# Antibody mutations against a gamma-glutamylcyclotransferase family protein

The target is a gamma-glutamylcyclotransferase family protein from Seleniivibrio.

Target sequence: MKKIFVYGSLMSGLDTDGNMNGAKLVHADCRTLHKYAMYIYEDYPFIFEGRSNYQIKGELYEVPADVLKHLDAYEGDFYFRKLAEIECGEETVSAFVYFGRGHFFGMKEVKGGDYRAFRGKDGN

Starting Fv, numbered sequentially along each chain: VH: QVQLVQSGPEVKKPGASVKVSCKASGYDILYEHMSWVRQAPGQGLEWLGWILALFGKTNYAQKFQGRVTMTTDTSTSTASMELRSLRSDDTAVYYCARTEVEIIESSGDVMAIGFDPWGQGTLVTVSS VL: DIQMTQSPVSLSASVGDRVTITCRASQSIGKNLNWYQQKPGRAPKLLIYYASNLHTGGPSRFSGRGSETEFSLTISSLQPEDFATYYCQQDSYDSWTFGQGTKLEIK

Computed backbone of the complex, before any changes:
Amino acid sequence: MKKIFVYGSLMSGLDTDGNMNGAKLVHADCRTLHKYAMYIYEDYPFIFEGRSNYQIKGELYEVPADVLKHLDAYEGDFYFRKLAEIECGEETVSAFVYFGRGHFFGMKEVKGGDYRAFRGKDGN
Amino acid sequence: QVQLVQSGPEVKKPGASVKVSCKASGYDILYEHMSWVRQAPGQGLEWLGWILALFGKTNYAQKFQGRVTMTTDTSTSTASMELRSLRSDDTAVYYCARTEVEIIESSGDVMAIGFDPWGQGTLVTVSS
Amino acid sequence: DIQMTQSPVSLSASVGDRVTITCRASQSIGKNLNWYQQKPGRAPKLLIYYASNLHTGGPSRFSGRGSETEFSLTISSLQPEDFATYYCQQDSYDSWTFGQGTKLEIK
């Protein structure tokens, strides 16, 4: 089992394609320890190092190796995976996180780094 | 160092098509917009459109809509522009150019800030 | 499409002169205007972006100003290597357009 932090379409209630089937939700209300910047393009959220704007809000899961392999294929060329520190209540854990690979024009910042809140304002 | 190297000159007859290629090095073309710009002899610059490979998106200038197709092959780091139904007034040097971006402090948004670098240009001559 | 009109179409000046080239947009483009230098037989080179920002490595004698519909490029002290054609370009809307160019000749 590997720990993964998700902040976008893989979160509970947003994963309509079942990409997280076989994953175990560990904590539903987490944030990255370090600050990043969140952007959106064509409904895809991306977080980037290099701009330390806010902590990214998201959820912590445990996933079997086969689910992690599926997620890497699903994220494809859009993202790369690396370890980051995640705050969940009073605990801090290392988990994998998918980061964007590059900036391009037309991306818009999701200020505050809360994709679920952003979706709630624009997606309903 | 970012560099764009284009295919060689082409001579075509009216009604034919031409495909100009542009090989990028020093960055990954999957993640950045590539524009195409042309310049007829003794004339100014004219933008044809851009492609963003990651999303398979294109945006063509209205004048060229229906005649131009822009594609990428990320495995070879190559962008291509095909112009169909050529006319003599399509004679020009065709450039590929990377669309540069910057994050604007006031909005936080990522916006285009012009073209750098440019390819060396490809002369396409259309004559009967 | 947004039309970009440059003035003058051509000009001659001496080394050391202060030169100003103007660019007018047919409708407001905010500050979404770039300037390029093109020497004969070469690709254009980005000089100024977002109306007033000098592109990395550009000479400090070049400056840009303006917003909305009226823009200018100024060379504070003309050098022999500044002989070129200069283009403005807008990127505010879906269809991007260039001015017709200004040819700068050294007396």

All structures and binding outcomes here are computed, not measured.

## Round 1: heavy Y to M at position 31, L to E at position 54

Heavy Y31 hydrogen-bonds to target R101 and the D77 backbone, while heavy L54 rests against target D77, F78 and F104. Do these mutations mature affinity?

Result: No, predicted affinity falls sharply, and no reliable pose emerges. Methionine lacks tyrosine's hydroxyl, and glutamate may repel target D77.

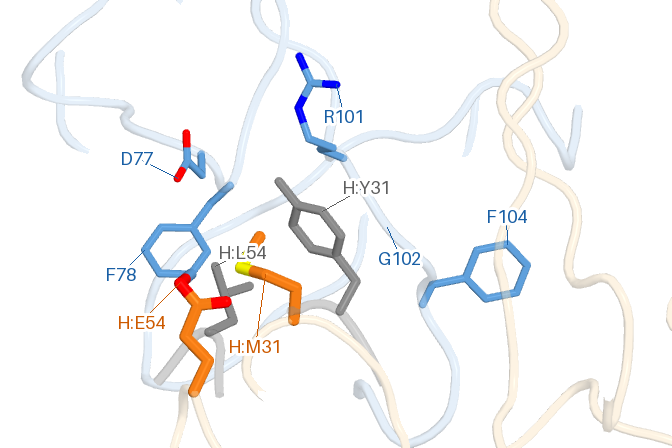
Heavy Y to M at position 31 and L to E at position 54, with old side chains gray, new ones orange, and target residues including D77 and R101 blue. Throughout, dashed lines are the polar contacts of just the one model drawn; only those that persist from model to model count as bonds in the text.

## Round 2: heavy G to L at position 108, V to Y at position 110

The heavy G108 backbone hydrogen-bonds to target Y39. Heavy V110 touches target Y39, H103, F104, F105 and M107, pairing backbones with G106 and M107. Does binding stay intact?

Result: No, modelled binding is badly impaired, with no dependable pose. Either larger side chain could disrupt this close approach.

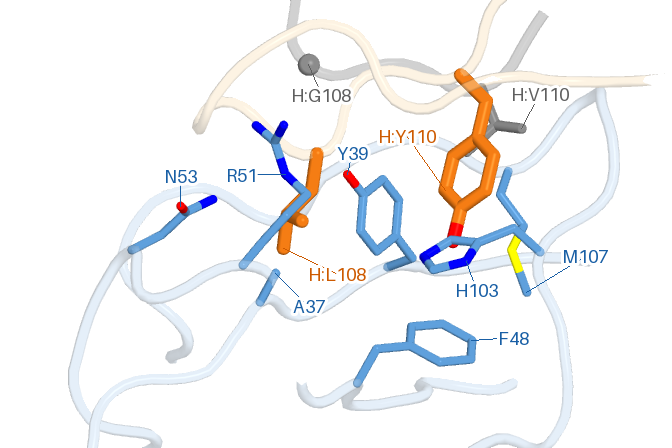
Heavy G to L at position 108 and V to Y at position 110, overlaid on the parent's pose near target Y39 and M107.

## Round 3: heavy L to F at position 54, S to A at position 107

Heavy L54 contacts target D77, F78 and F104, whereas heavy S107 only grazes target E109 and K111. Is binding tighter or looser?

Result: Looser, by prediction, and the pose is uncertain. Phenylalanine stays hydrophobic but may fit less well, though alanine could also contribute.

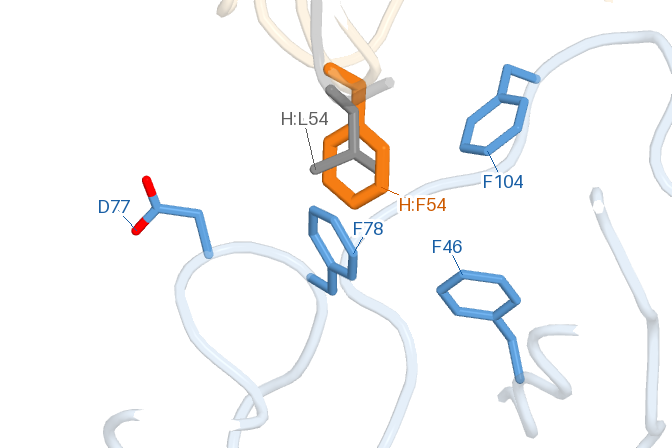
Heavy L to F at position 54, near target D77, F78 and F104.

## Round 4: heavy L to Q at position 54, S to A at position 107

The same alanine now accompanies glutamine, which replaces the leucine beside target F78 and F104. Is this a poorer binder than the parent?

Result: Yes, a far poorer predicted binder, without a trustworthy pose. Glutamine fares worse than phenylalanine, suggesting that this aromatic patch prefers a nonpolar partner.

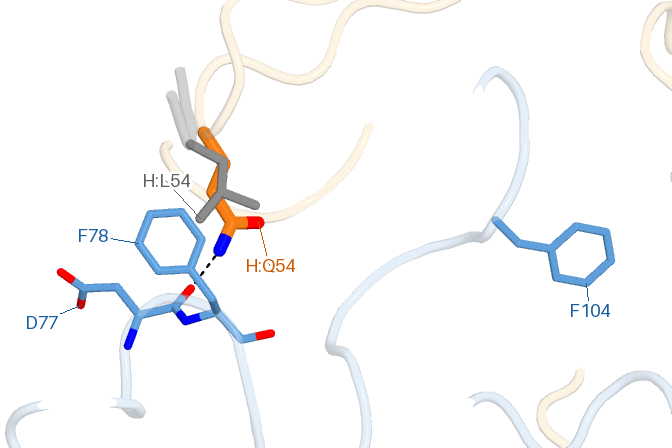
Heavy L to Q at position 54, near target D77, F78 and F104.

## Round 5: heavy Y to P at position 31

Heavy Y31, in CDR-H1, lies against target R101 and hydrogen-bonds to it and to D77. Does proline improve recognition?

Result: No, predicted recognition worsens. Proline touches only target G102, and the missing tyrosine contacts probably matter. Heavy T99 also leaves target F105, and heavy D109 loses its hydrogen bond to target E109.

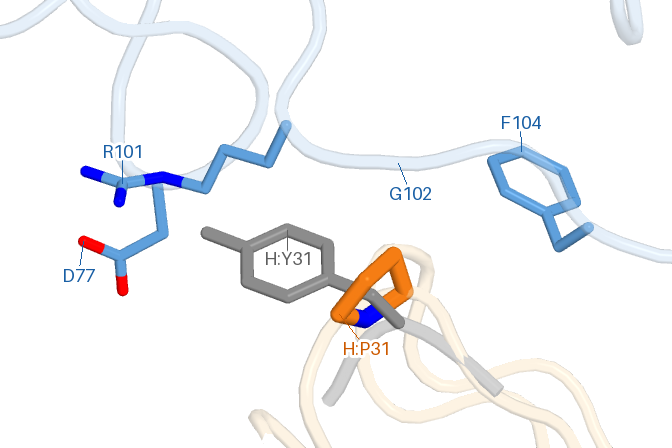
Heavy Y to P at position 31, near target D77, R101 and G102.

## Round 6: heavy H to R at position 33

Heavy H33 sits against target F104 and F105. Would arginine mature affinity?

Result: No, computed affinity erodes severely, leaving no credible pose. A long, charged side chain probably suits these rings poorly.

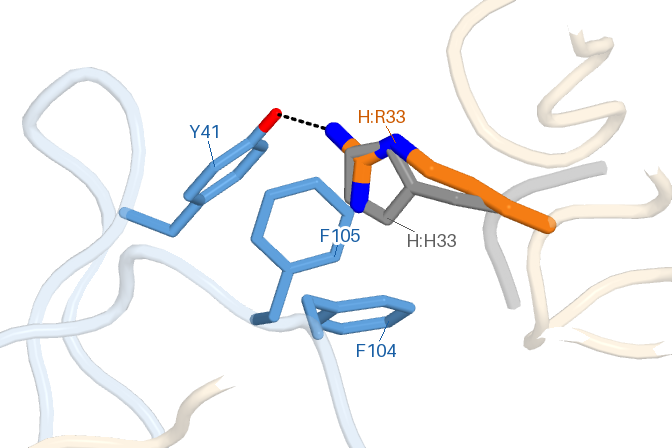
Heavy H to R at position 33, near target F104 and F105.

## Round 7: heavy L to R at position 54

Heavy L54, in CDR-H2, meets target D77 as well as F78 and F104. Does arginine leave binding intact?

Result: No, predicted binding suffers greatly, and the pose is unresolved. Any attraction to target D77 apparently cannot replace leucine's hydrophobic fit.

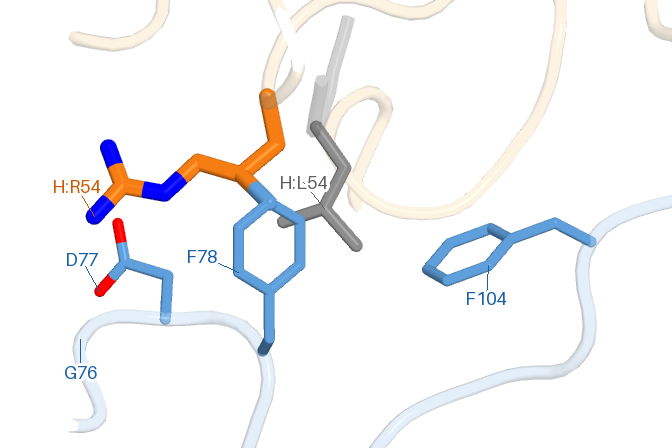
Heavy L to R at position 54, near target D77, F78 and F104.

## Round 8: heavy Y to L at position 31, G to N at position 108

Heavy Y31 hydrogen-bonds to target D77 and R101, and heavy G108 to target Y39. Do the mutations tighten or loosen binding?

Result: They loosen modelled binding. Heavy L31 touches target R101 and heavy N108 touches target K111, but those hydrogen bonds vanish, a plausible cause. Heavy T99 also loses target F105.

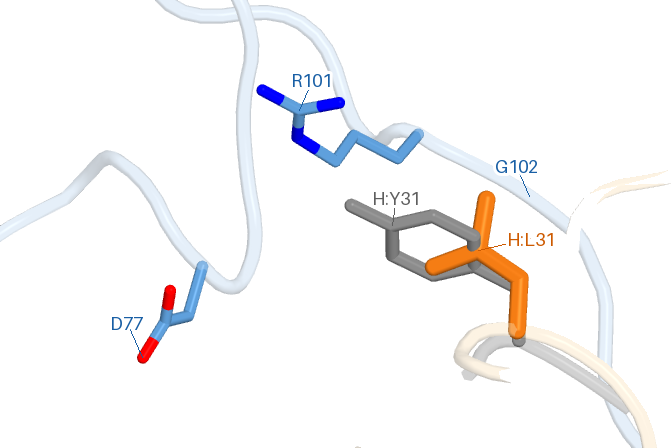
Heavy Y to L at position 31, near target D77 and R101.

## Round 9: heavy F to P at position 55

Heavy F55 nestles among target Y41, E42, Y44, F46, F78 and F104. Is the proline variant a poorer binder?

Result: Yes, far poorer by prediction, with no reliable placement. Proline probably leaves this aromatic pocket unfilled and may distort CDR-H2.

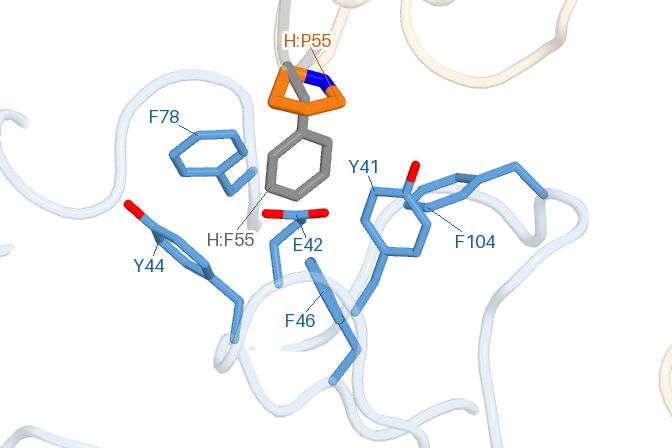
Heavy F to P at position 55, overlaid on the parent's pose near target Y41, Y44 and F46.

## Round 10: heavy L to W at position 54, F to Y at position 55

Both parent residues touch target F78 and F104. Do larger replacements improve recognition?

Result: No, computed recognition is much worse, and the pose is uncertain. Tryptophan may crowd the site, or tyrosine's hydroxyl may be costly to bury.

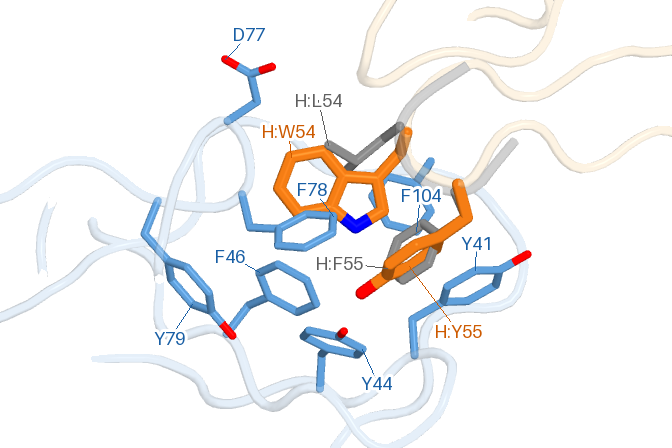
Heavy L to W at position 54 and F to Y at position 55, overlaid on the parent's pose near target F78 and F104.

## Round 11: heavy E to A at position 100, S to G at position 107

In CDR-H3, heavy E100 has no lasting target contact, and heavy S107 brushes target E109 and K111. Does this pair mature affinity?

Result: Yes, predicted affinity improves, and the variant becomes the parent. Heavy A100 still makes no steady contact, heavy G107 skims target R51, E109 and K111, and heavy I103 loses target H103. These contacts do not explain the gain.

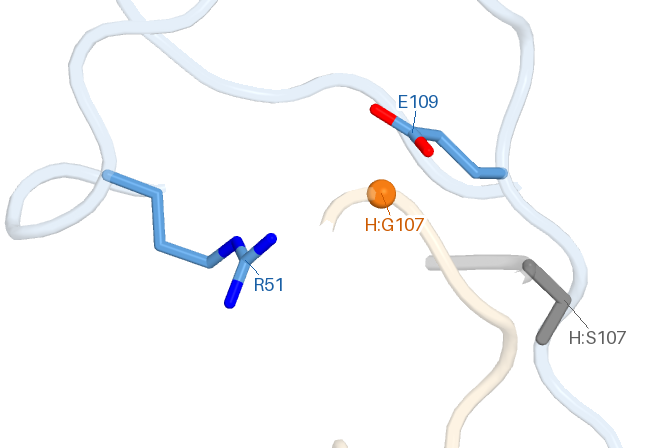
Heavy S to G at position 107, near target R51 and E109, with the previous parent overlaid on the new pose.

## Round 12: heavy V to Y at position 101, light W to L at position 96

Heavy V101 touches target F104 and F105, and light W96 also meets target F105. Does binding survive intact?

Result: No, predicted binding drops steeply, with no convincing pose. Tyrosine may be too bulky, or leucine too small to cover target F105.

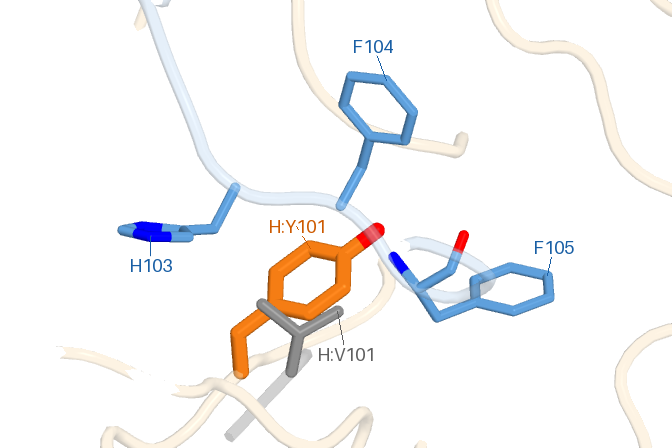
Heavy V to Y at position 101, overlaid on the parent's pose near target F104 and F105.

## Round 13: heavy I to Q at position 103, A to E at position 112

Heavy I103 contacts target Y39 and R51, and heavy A112 contacts target F105. Is binding tighter or looser?

Result: Much looser in the model, which finds no dependable pose. Both mutations make nonpolar contacts polar, and a charge beside target F105 could be costly.

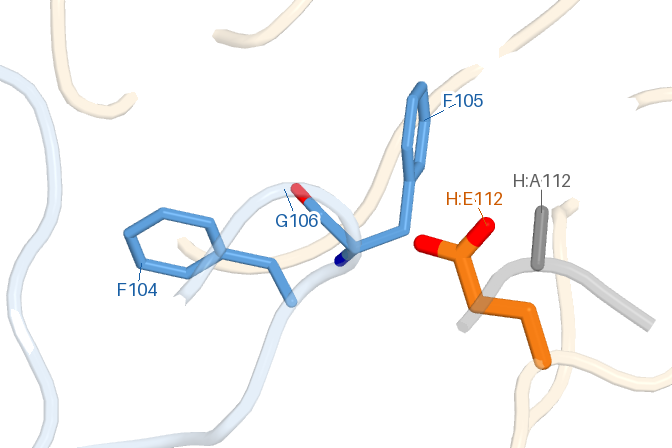
Heavy A to E at position 112, overlaid on the parent's pose near target F105.

## Round 14: heavy L to W at position 52, I to R at position 103

Heavy L52 lies against target Y41 and F104, and heavy I103 against target Y39 and R51. Is this variant a poorer binder?

Result: Yes, a much poorer predicted binder, with an unsettled pose. Tryptophan may not fit, and arginine may repel target R51.

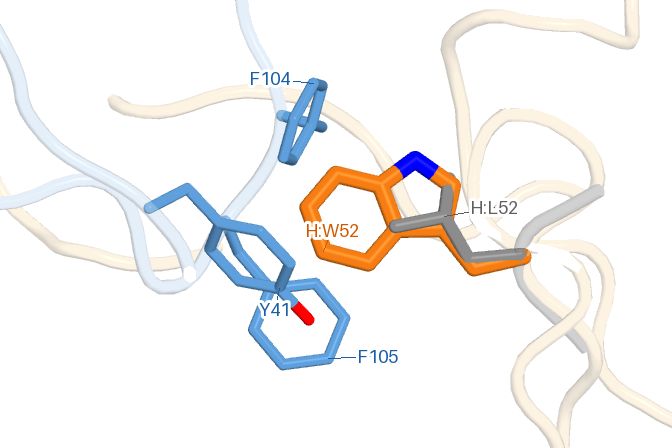
Heavy L to W at position 52, overlaid on the parent's pose near target Y41 and F104.

## Round 15: heavy L to P at position 52, I to V at position 103

The same residues, touching target Y41, F104, Y39 and R51 between them, now become smaller. Does recognition improve?

Result: No, modelled recognition worsens greatly, with no reliable pose. Proline may deform CDR-H2, although this round cannot separate the mutations.

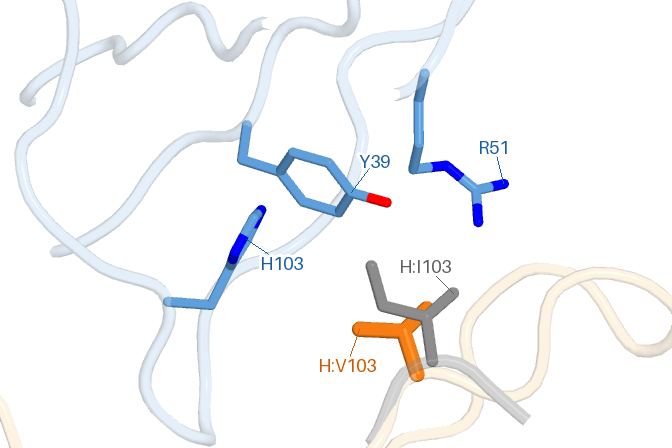
Heavy I to V at position 103, overlaid on the parent's pose near target Y39 and R51.

## Round 16: heavy V to S at position 101

Heavy V101 rests on target F104 and F105. Would serine mature affinity?

Result: Yes, computed affinity rises, making this the parent. Serine keeps both contacts and adds a hydrogen bond to the target F105 backbone, the likely source of the gain.

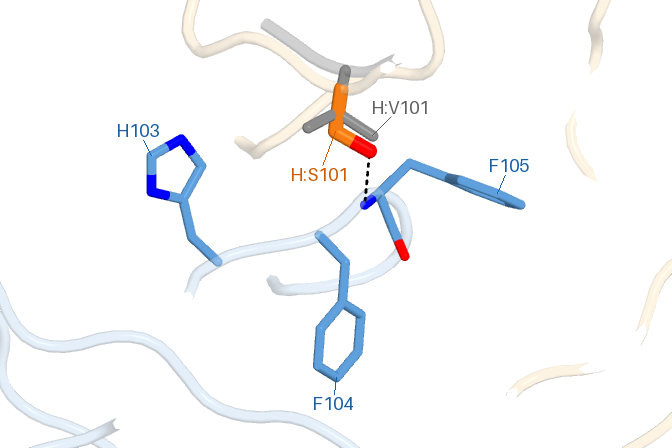
Heavy V to S at position 101, near target F104 and F105.

## Round 17: heavy E to G at position 102, I to V at position 103

Heavy E102 makes no stable contact, while heavy I103 now touches target Y39, R51 and H103. Do these mutations leave binding intact?

Result: Yes, and predicted binding improves, so both are kept. Heavy G102 has no steady contact, heavy V103 retains only target R51, and heavy Y31 gains target G102. The contacts offer no clear explanation, but valine's tolerance here casts suspicion on proline in round 15.

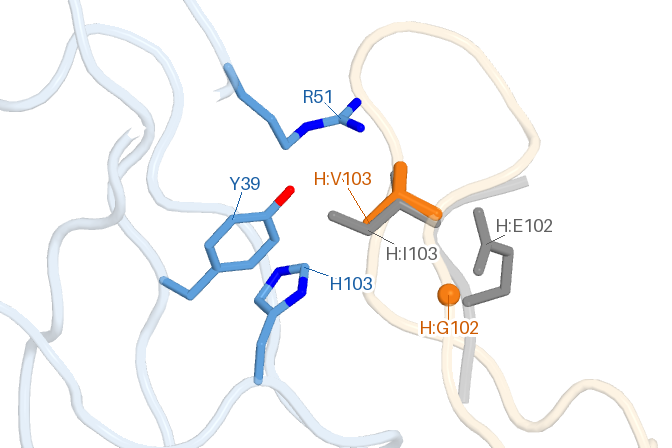
Heavy E to G at position 102 and I to V at position 103, near target Y39, R51 and H103.

## Which design is best overall?

The round 17 design, carrying the mutations of rounds 11, 16 and 17, is predicted to bind far better than the start, with a confidently modelled interface.

Final sequence: VH: QVQLVQSGPEVKKPGASVKVSCKASGYDILYEHMSWVRQAPGQGLEWLGWILALFGKTNYAQKFQGRVTMTTDTSTSTASMELRSLRSDDTAVYYCARTASGVIESGGDVMAIGFDPWGQGTLVTVSS VL: DIQMTQSPVSLSASVGDRVTITCRASQSIGKNLNWYQQKPGRAPKLLIYYASNLHTGGPSRFSGRGSETEFSLTISSLQPEDFATYYCQQDSYDSWTFGQGTKLEIK

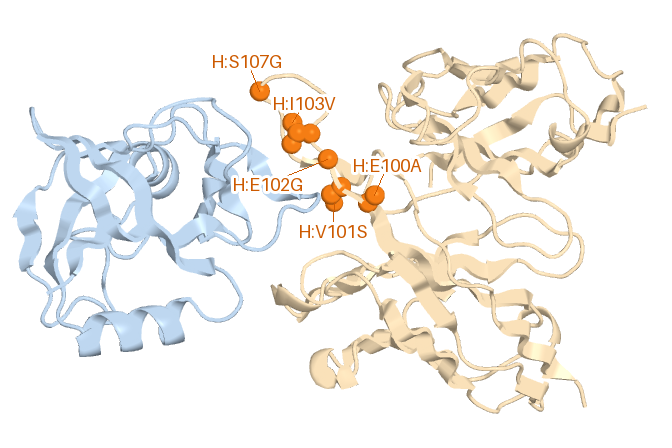
The final complex, with the target pale blue, the binder pale orange and mutated side chains as orange spheres.

## What does this target want from a binder?

The predictions favor enclosing target F104 and F105 with rings and nonpolar side chains, including heavy H33, W50, L52 and A112 and light W96. They favor leucine at heavy 54, phenylalanine in the aromatic pocket at heavy 55, and a small hydrogen-bonding serine at heavy 101.

Around this core, the best models keep heavy Y31 bonded to target D77, heavy V110 paired with the target backbone, and salt bridges from heavy K57 and D109 to target E42 and K108, respectively. Smaller, uncharged residues at heavy 100, 102, 103 and 107 are favored too, though they are tested only in pairs.

The predictions argue against charge or extra bulk in the aromatic core, and against proline at the contact positions of CDR-H1 and CDR-H2.